Researcher: The target is the IrrE N-terminal-like domain-containing protein from Bacillota.

Target sequence: MGDDIPKIVNRLIKKHGTNNPFDLCKCLGYTVLFCELPDCTNGFYQYVIRNNIIYINNDRSEREQHIICGHELGHGILHKKTNSIYLDTRTFFKTSTFETEADRFSAELLIREDVKNFEGLCIHRIAKILNVPERFVELKYQ

Starting minibinder: MSEEEEEKAYQEEQERKAYEILKAIVDRAKKAKDPKRREKLKSQFEILQKGFKLSSDNPDFHKAIDKLEKEVEQ

Co-folded model of the target and the binder:
């Protein structure tokens, strides 16, 4: 399952002509809501009564909200179950393969550059250039 | 751990996280001085708790949410 995430993302981008997670949500009929959520919660995905709903913490920066939207969309593509919910809380330790896969999906979606573009650069520098968390660089390229 | 046990553990963790979100919203609503902010928080609580209940058939989780609903109405 995890080995197929790059292929799944590539097919979505090719089919819809965009890697912008908000544009993809529109194409796929996902509802995106910006909500006041606790600081520990980035957002969550919910599939309820055949509706795909993404909730995003409205106090995150615009770039963070793109990252979160990609993560929640990952749940909708990879982990959809009838009346399911996947909460994205703020933690530095991963305890669930579901969360790791959603992060991988978002990293694959948001990072489209070939690793060759960054030859000789450390992960920290690459993350700065791409404006993504270092973990996303790790997930995309390793 | 089997895949079924992992999924059950993950779902239980999601229920705990969902409760914490609802509890935080209730606490913020009770502390809010601006009536418009308080009503917005109550509206968000209502939307979220309905969705959370639809995503779980755990009766203990439903009972916990029912208690929070009574608390937010105070």
């Amino acid at each position: 399952m995890g080995d197929d995430i790059p292929k799944i993302v590539n097919r979505l981008i090719k089919k819809h002509g965009t890697n912008n997670p908000f544009d993809l949500c529109k194409c796929l009929g996902y509802t995106v809501l910006f909500c006041e959520l606790p600081d520990c919660t980035n957002g969550f995905y919910q599939y309820v009564i055949r509706n795909n709903i993404i909730y995003i913490n409205n106090d995150r920066s615009e770039r963070e909200q793109h990252i979160i939207c990609g993560h929640e969309l990952g749940h909708g593509i990879l982990h959809k179950k009838t009346n399911s919910i996947y909460l994205d809380t703020r933690t530095f330790f991963k305890t669930s393969t579901f969360e790791t896969e959603a992060d991988r999906f978002s990293a694959e979606l948001l990072i489209r550059e070939d690793v060759k573009n960054f030859e000789g650069l450390c992960i920290h520098r690459i993350a700065k250039i791409l404006n993504v968390p270092e973990r996303f660089v790790e997930l995309k390229y390793q | 751990m089997s895949e079924e046990e992992e999924e059950k553990a993950y779902q239980e963790e999601q229920e705990r996280k969902a409760y914490e979100i609802l509890k935080a919203i209730v606490d913020r609503a009770k502390k809010a001085k601006d009536p418009k902010r308080r009503e917005k928080l109550k509206s968000q609580f209502e939307i979220l708790q309905k969705g959370f209940k639809l995503s779980s058939d755990n009766p203990d989780f439903h009972k916990a949410i029912d208690k929070l609903e009574k608390e937010v109405e105070q």

Modeller: All structures and outcomes here are computed predictions, plausible but unconfirmed by measurement.

Researcher: What does I21V+G51A do to the binder?

Modeller: The modelled interface is about as good as before, so the starting design remains the incumbent. The shorter Val21, in helix 1, keeps target Pro38 and Thr41 but loses Leu87. Ala51, in helix 2, preserves glycine's backbone hydrogen bond to target Gln46.

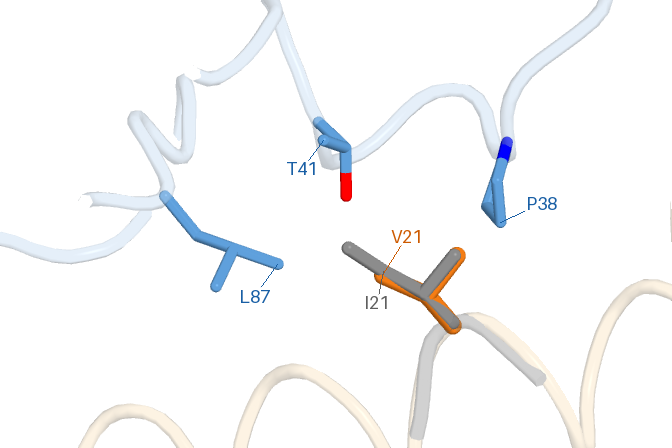
I21V beside target Pro38, Thr41 and Leu87, with the old side chain gray, the new one orange and target residues blue. The close-ups each come from a single predicted structure, whose polar contacts are dashed; only those that persist from model to model count as bonds in the text.

Researcher: What about Y10K+R37G?

Modeller: The calculation strongly disfavors it. Binder Tyr10 lay against target Tyr86, Ser96 and Phe98 and hydrogen-bonded to Glu99, while binder Arg37 formed a salt bridge with target Glu36. The variant has no reliable placement, and either mutation could be responsible.

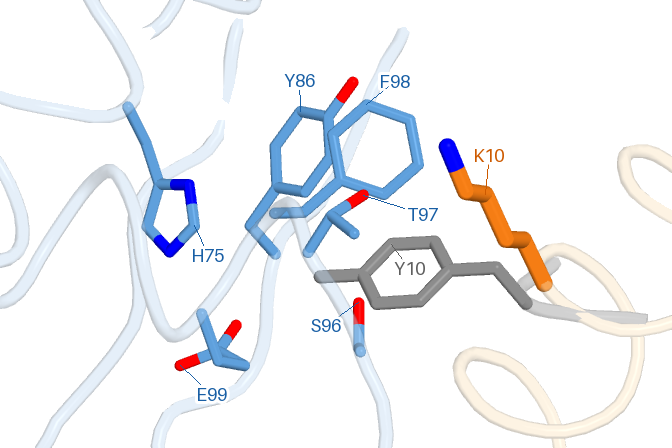
Y10K overlaid on the earlier pose, near target Tyr86, Ser96, Phe98 and Glu99.

Researcher: And G51Q?

Modeller: It is predicted to impair binding, and its position on the target is uncertain. Binder Gly51 brought its backbone up to target Gln46, so there may be room for alanine but not for a long glutamine.

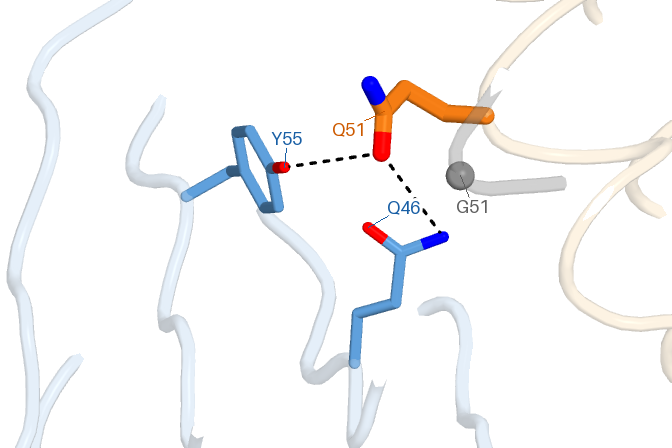
G51Q near target Gln46 and Tyr55.

Researcher: How does L48F fare?

Modeller: The modelled interface improves greatly, making this the incumbent. Leu48, in binder helix 2, touched target Phe44 and Tyr55. Phenylalanine keeps both, reaches Leu37 and adds a backbone hydrogen bond to Gln46. Its broad ring probably fills this hydrophobic patch better. The binder also shifts, with its Glu6 gaining a hydrogen bond to target Thr97 and its Gln14 leaving target Leu87.

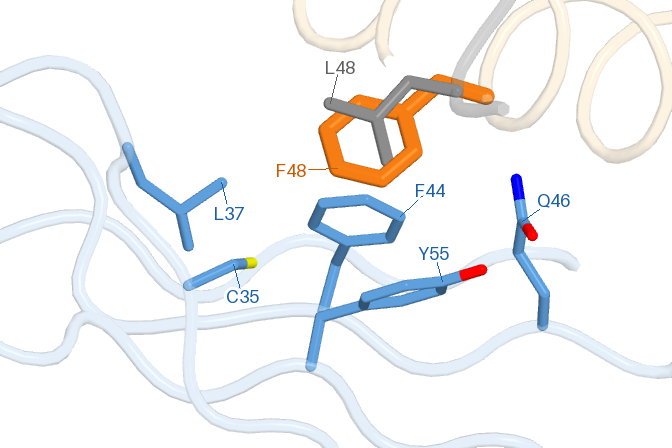
L48F among target Leu37, Phe44, Gln46 and Tyr55.

Researcher: What happens on adding E7F+I21M?

Modeller: This design is expected to be a stronger binder, and both mutations carry forward. In helix 1, Glu7 touched only target Phe98, whereas Phe7 also meets Lys81 and Tyr86, plausibly suiting those aromatic neighbors better. Flexible Met21 retains target Pro38, Thr41 and Phe44 while trading Ile85 for Leu87. Neither mutation can be credited alone.

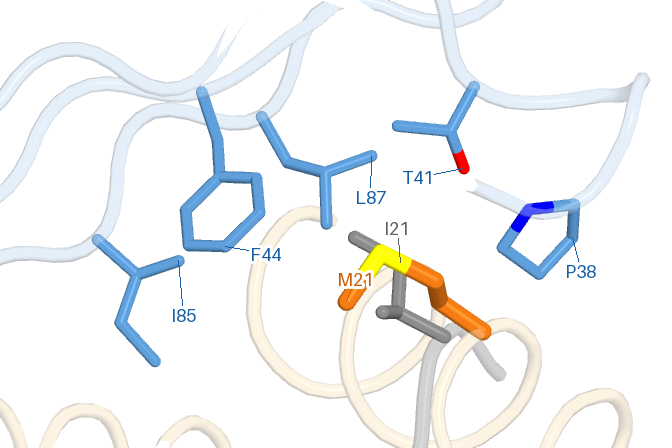
I21M with target Pro38, Thr41, Phe44, Ile85 and Leu87.

Researcher: What does S55I change?

Modeller: Predicted binding barely moves, and the incumbent stays. Binder Ser55 made a backbone-to-backbone hydrogen bond with target Ser84. Isoleucine instead rests against Gln46, Val48, Ser84 and Ile85, so the added packing may just offset the lost bond.

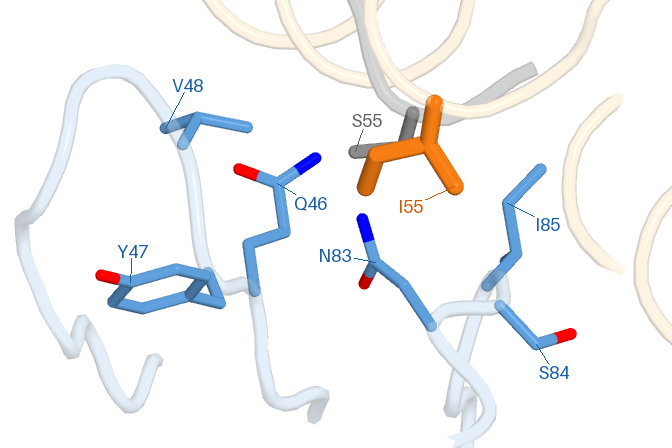
S55I near target Gln46, Val48, Ser84 and Ile85.

Researcher: And F48A?

Modeller: The modelled interface deteriorates sharply. Alanine keeps target Phe44 and gains a backbone hydrogen bond to Gln46, but cannot reach Leu37 or Tyr55. The binder moves, and its Phe7 and Tyr10 both lose target Tyr86. The ordering of alanine, leucine and phenylalanine suggests that this site rewards hydrophobic bulk.

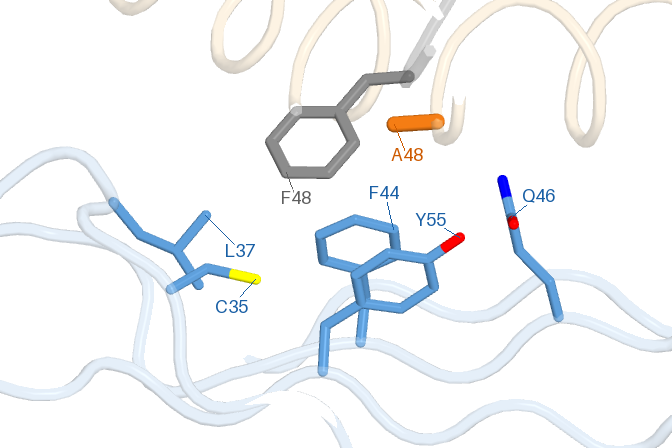
F48A facing target Leu37, Phe44 and Tyr55.

Researcher: What comes of K17H?

Modeller: The calculation has no real preference, so lysine stays. From binder helix 1, Lys17 leaned on target Leu87 and Thr89. Histidine keeps only Thr89, apparently at little cost.

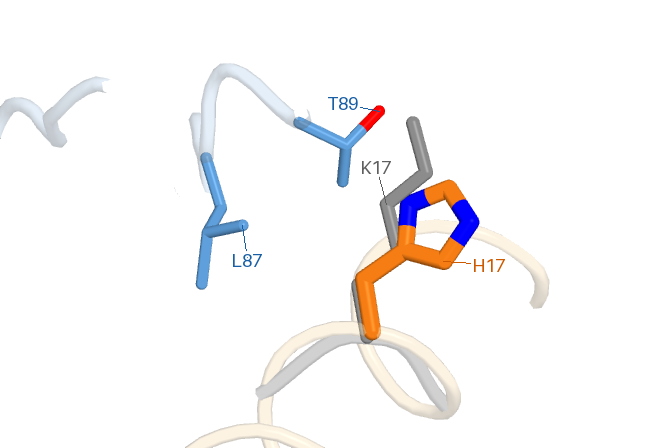
K17H beside target Leu87 and Thr89.

Researcher: How about F52S?

Modeller: Expect a much weaker binder, with no dependable pose. Phe52, one turn along binder helix 2 from Phe48, covered target Phe44 and Ile85. A small, polar serine presumably leaves that nonpolar surface poorly covered.

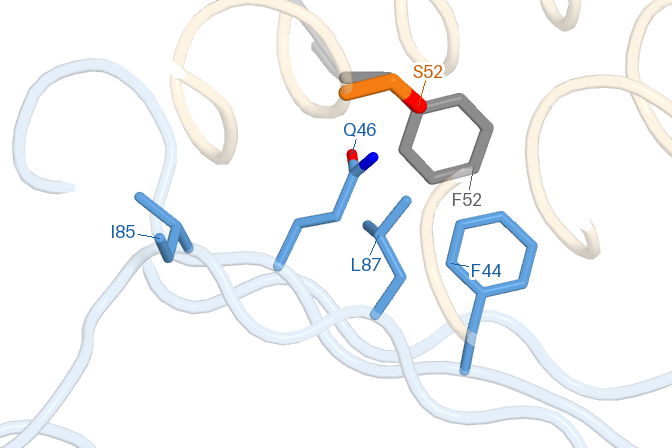
F52S near target Phe44 and Ile85.

Researcher: What does Y10I do?

Modeller: It is predicted to leave binding about level, so tyrosine remains. Isoleucine retains only target Phe98, giving up Tyr86, Ser96 and the hydrogen bond to Glu99. Binder Lys17 gains a hydrogen bond to the backbone of target Leu87, which may compensate. Tyrosine's hydroxyl therefore seems dispensable.

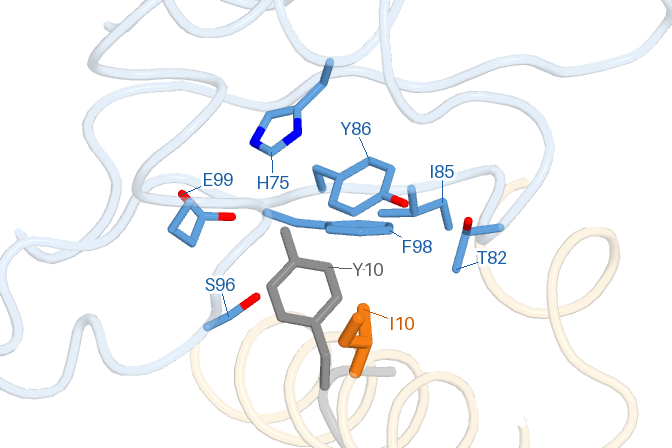
Y10I near target Tyr86, Ser96, Phe98 and Glu99.

Researcher: And Y10Q+R37Y?

Modeller: The pair is disfavored by the calculation. Binder Gln10 touches target Phe98 and hydrogen-bonds to Ser96, but loses Tyr86 and Glu99. Binder Tyr37 replaces the salt bridge to target Glu36 with packing and a hydrogen bond. Less hydrophobic cover or the lost charge could matter, but their effects cannot be separated.

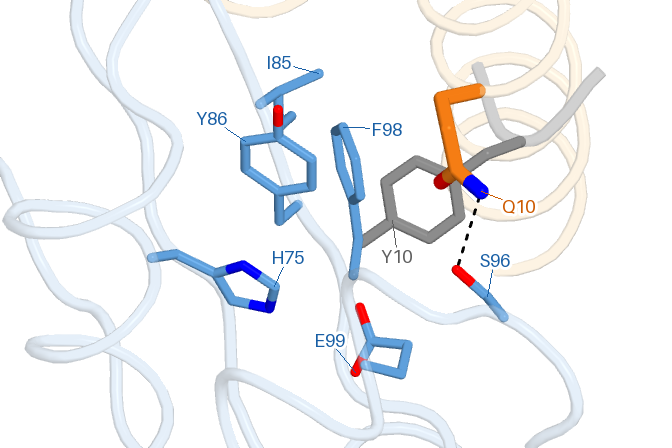
Y10Q near target Tyr86, Ser96, Phe98 and Glu99.

Researcher: What about K17R+R37H?

Modeller: The modelled interface holds steady, and neither mutation is kept. Binder Arg17 hydrogen-bonds to target Thr89 but leaves Leu87. Binder His37 hydrogen-bonds to target Glu36, so the salt bridge appears replaceable, at least in this pairing.

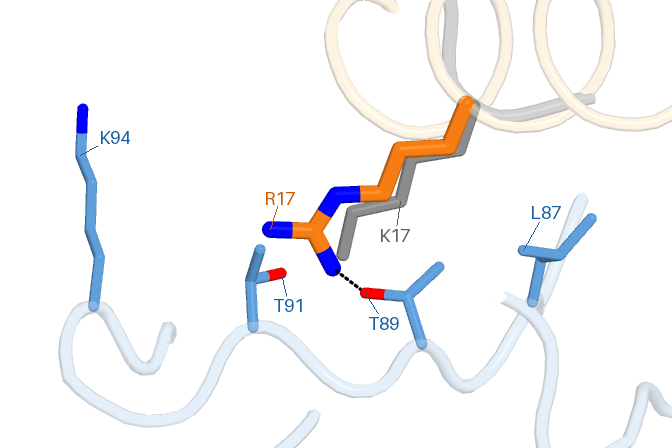
K17R beside target Leu87 and Thr89.

Researcher: How does Y10F+Q14Y turn out?

Modeller: It is predicted to impair binding severely. Binder Phe10 still touches target Phe98 and Glu99 but cannot hydrogen-bond through its side chain. Binder Gln14 bonded to the backbone of target Leu87, whereas Tyr14 bonds to Gln46 and lies against Asn83, Ser84 and Ile85. Since isoleucine was tolerated at position 10, bulk at 14 is a plausible but unproven cause.

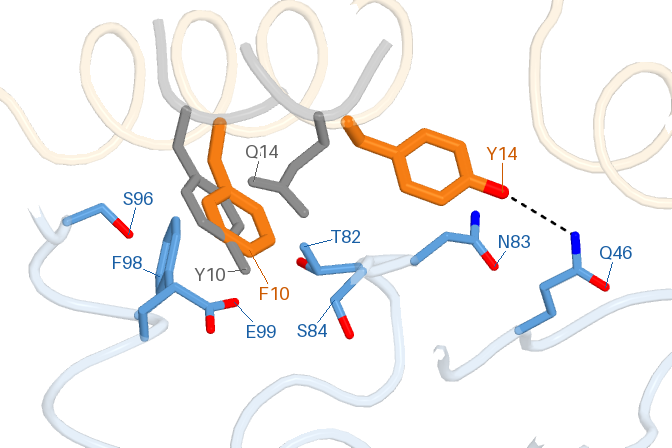
Y10F+Q14Y with target Gln46, Asn83, Ser84, Phe98 and Glu99.

Researcher: And Q11I+R37S?

Modeller: This is expected to be a weaker binder. Binder Gln11 touched target Ser84 and hydrogen-bonded to the Ile85 backbone. Isoleucine's side chain cannot make that bond and meets only Asn83. Binder Ser37 loses target Glu36 and finds no lasting partner. Either loss could contribute.

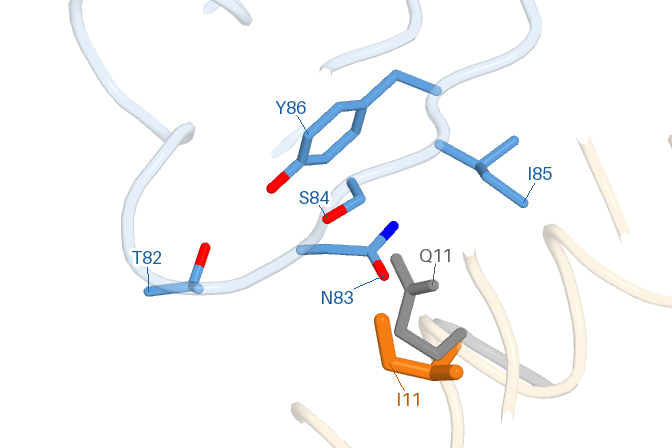
Q11I near target Asn83, Ser84 and Ile85.

Researcher: What does R28M do?

Modeller: The calculation favors it, and it becomes the incumbent. Arg28, in binder helix 1, formed a salt bridge with target Glu36. Methionine instead nestles against Glu36 and Pro38, while binder Gln11 gains packing on target Ile85. Covering the proline may be worth more than the charge pair, especially as binder Arg37 already pairs with Glu36.

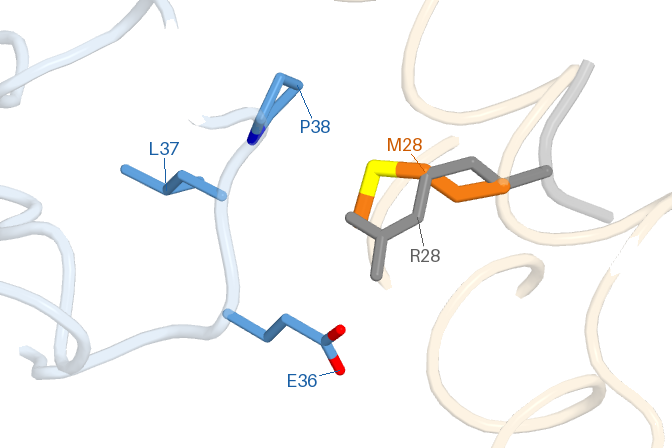
R28M beside target Glu36, Leu37 and Pro38.

Researcher: How about I25L?

Modeller: Predicted binding is essentially unchanged, so isoleucine stays. Binder Ile25 rested on target Pro38, while leucine only grazes Pro38 and Glu36. Binder Met28 picks up target Leu37, perhaps balancing the looser fit.

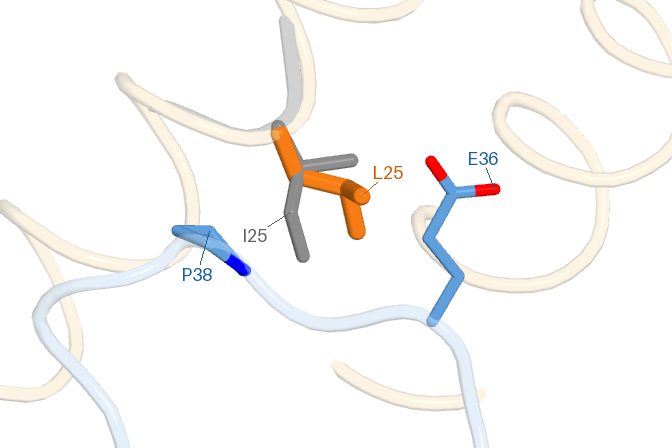
I25L near target Glu36 and Pro38.

Researcher: And Q11Y?

Modeller: It is neither favored nor disfavored, and the incumbent stands. Binder Tyr11 keeps glutamine's contacts with target Ser84 and Ile85, including the hydrogen bond, and adds Tyr86. However, binder Gln14 and Phe61 lose target Ile85, possibly cancelling the gain.

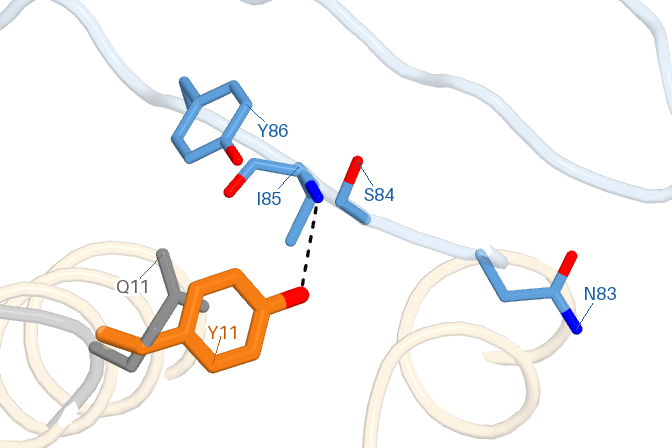
Q11Y with target Ser84, Ile85 and Tyr86.

Researcher: What does S55Q bring?

Modeller: The modelled interface is no better or worse, so serine stays. Binder Gln55 preserves the backbone bond to target Ser84 and contact with Ile85, adds hydrogen bonds to Gln46 and the Ser84 backbone, and reaches Val48. These extra contacts do not explain the flat result.

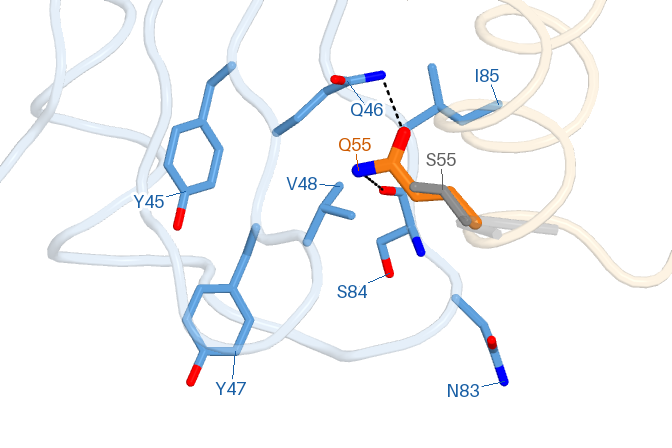
S55Q among target Gln46, Val48, Ser84 and Ile85.

Researcher: Which design is best overall?

Modeller: The one carrying E7F+I21M+R28M+L48F. It has a confidently modelled interface and is predicted to bind far better than the start.

Its sequence: MSEEEEFKAYQEEQERKAYEMLKAIVDMAKKAKDPKRREKLKSQFEIFQKGFKLSSDNPDFHKAIDKLEKEVEQ

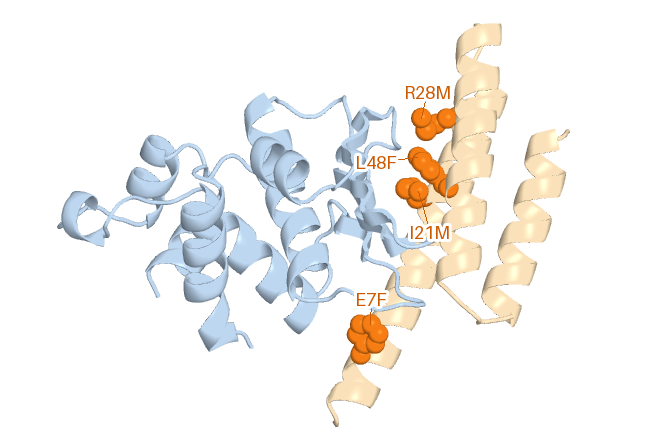
The final complex, with the target pale blue, the binder pale orange and the changed side chains as orange spheres.

Researcher: So what does this target want from a binder?

Modeller: Above all, the predictions favor large hydrophobic side chains on binder helix 2: Phe48 against target Leu37, Phe44 and Tyr55, and Phe52 against Phe44 and Ile85. On helix 1 they favor Met28 over target Pro38 and, as a pair, Phe7 by target Tyr86 and Phe98 with Met21 by Pro38 and Phe44.

Binder position 10 accepts tyrosine or isoleucine against target Phe98. Keeping hydrogen-bonding side chains at 11 and 14, facing the target backbone, and arginine or histidine at 37, facing target Glu36, looks prudent, though the evidence comes largely from paired mutations. Positions 17, 25 and 55 tolerate the replacements tried without predicted gain. The calculations argue against shrinking 48 or 52, or putting a long side chain such as glutamine at 51.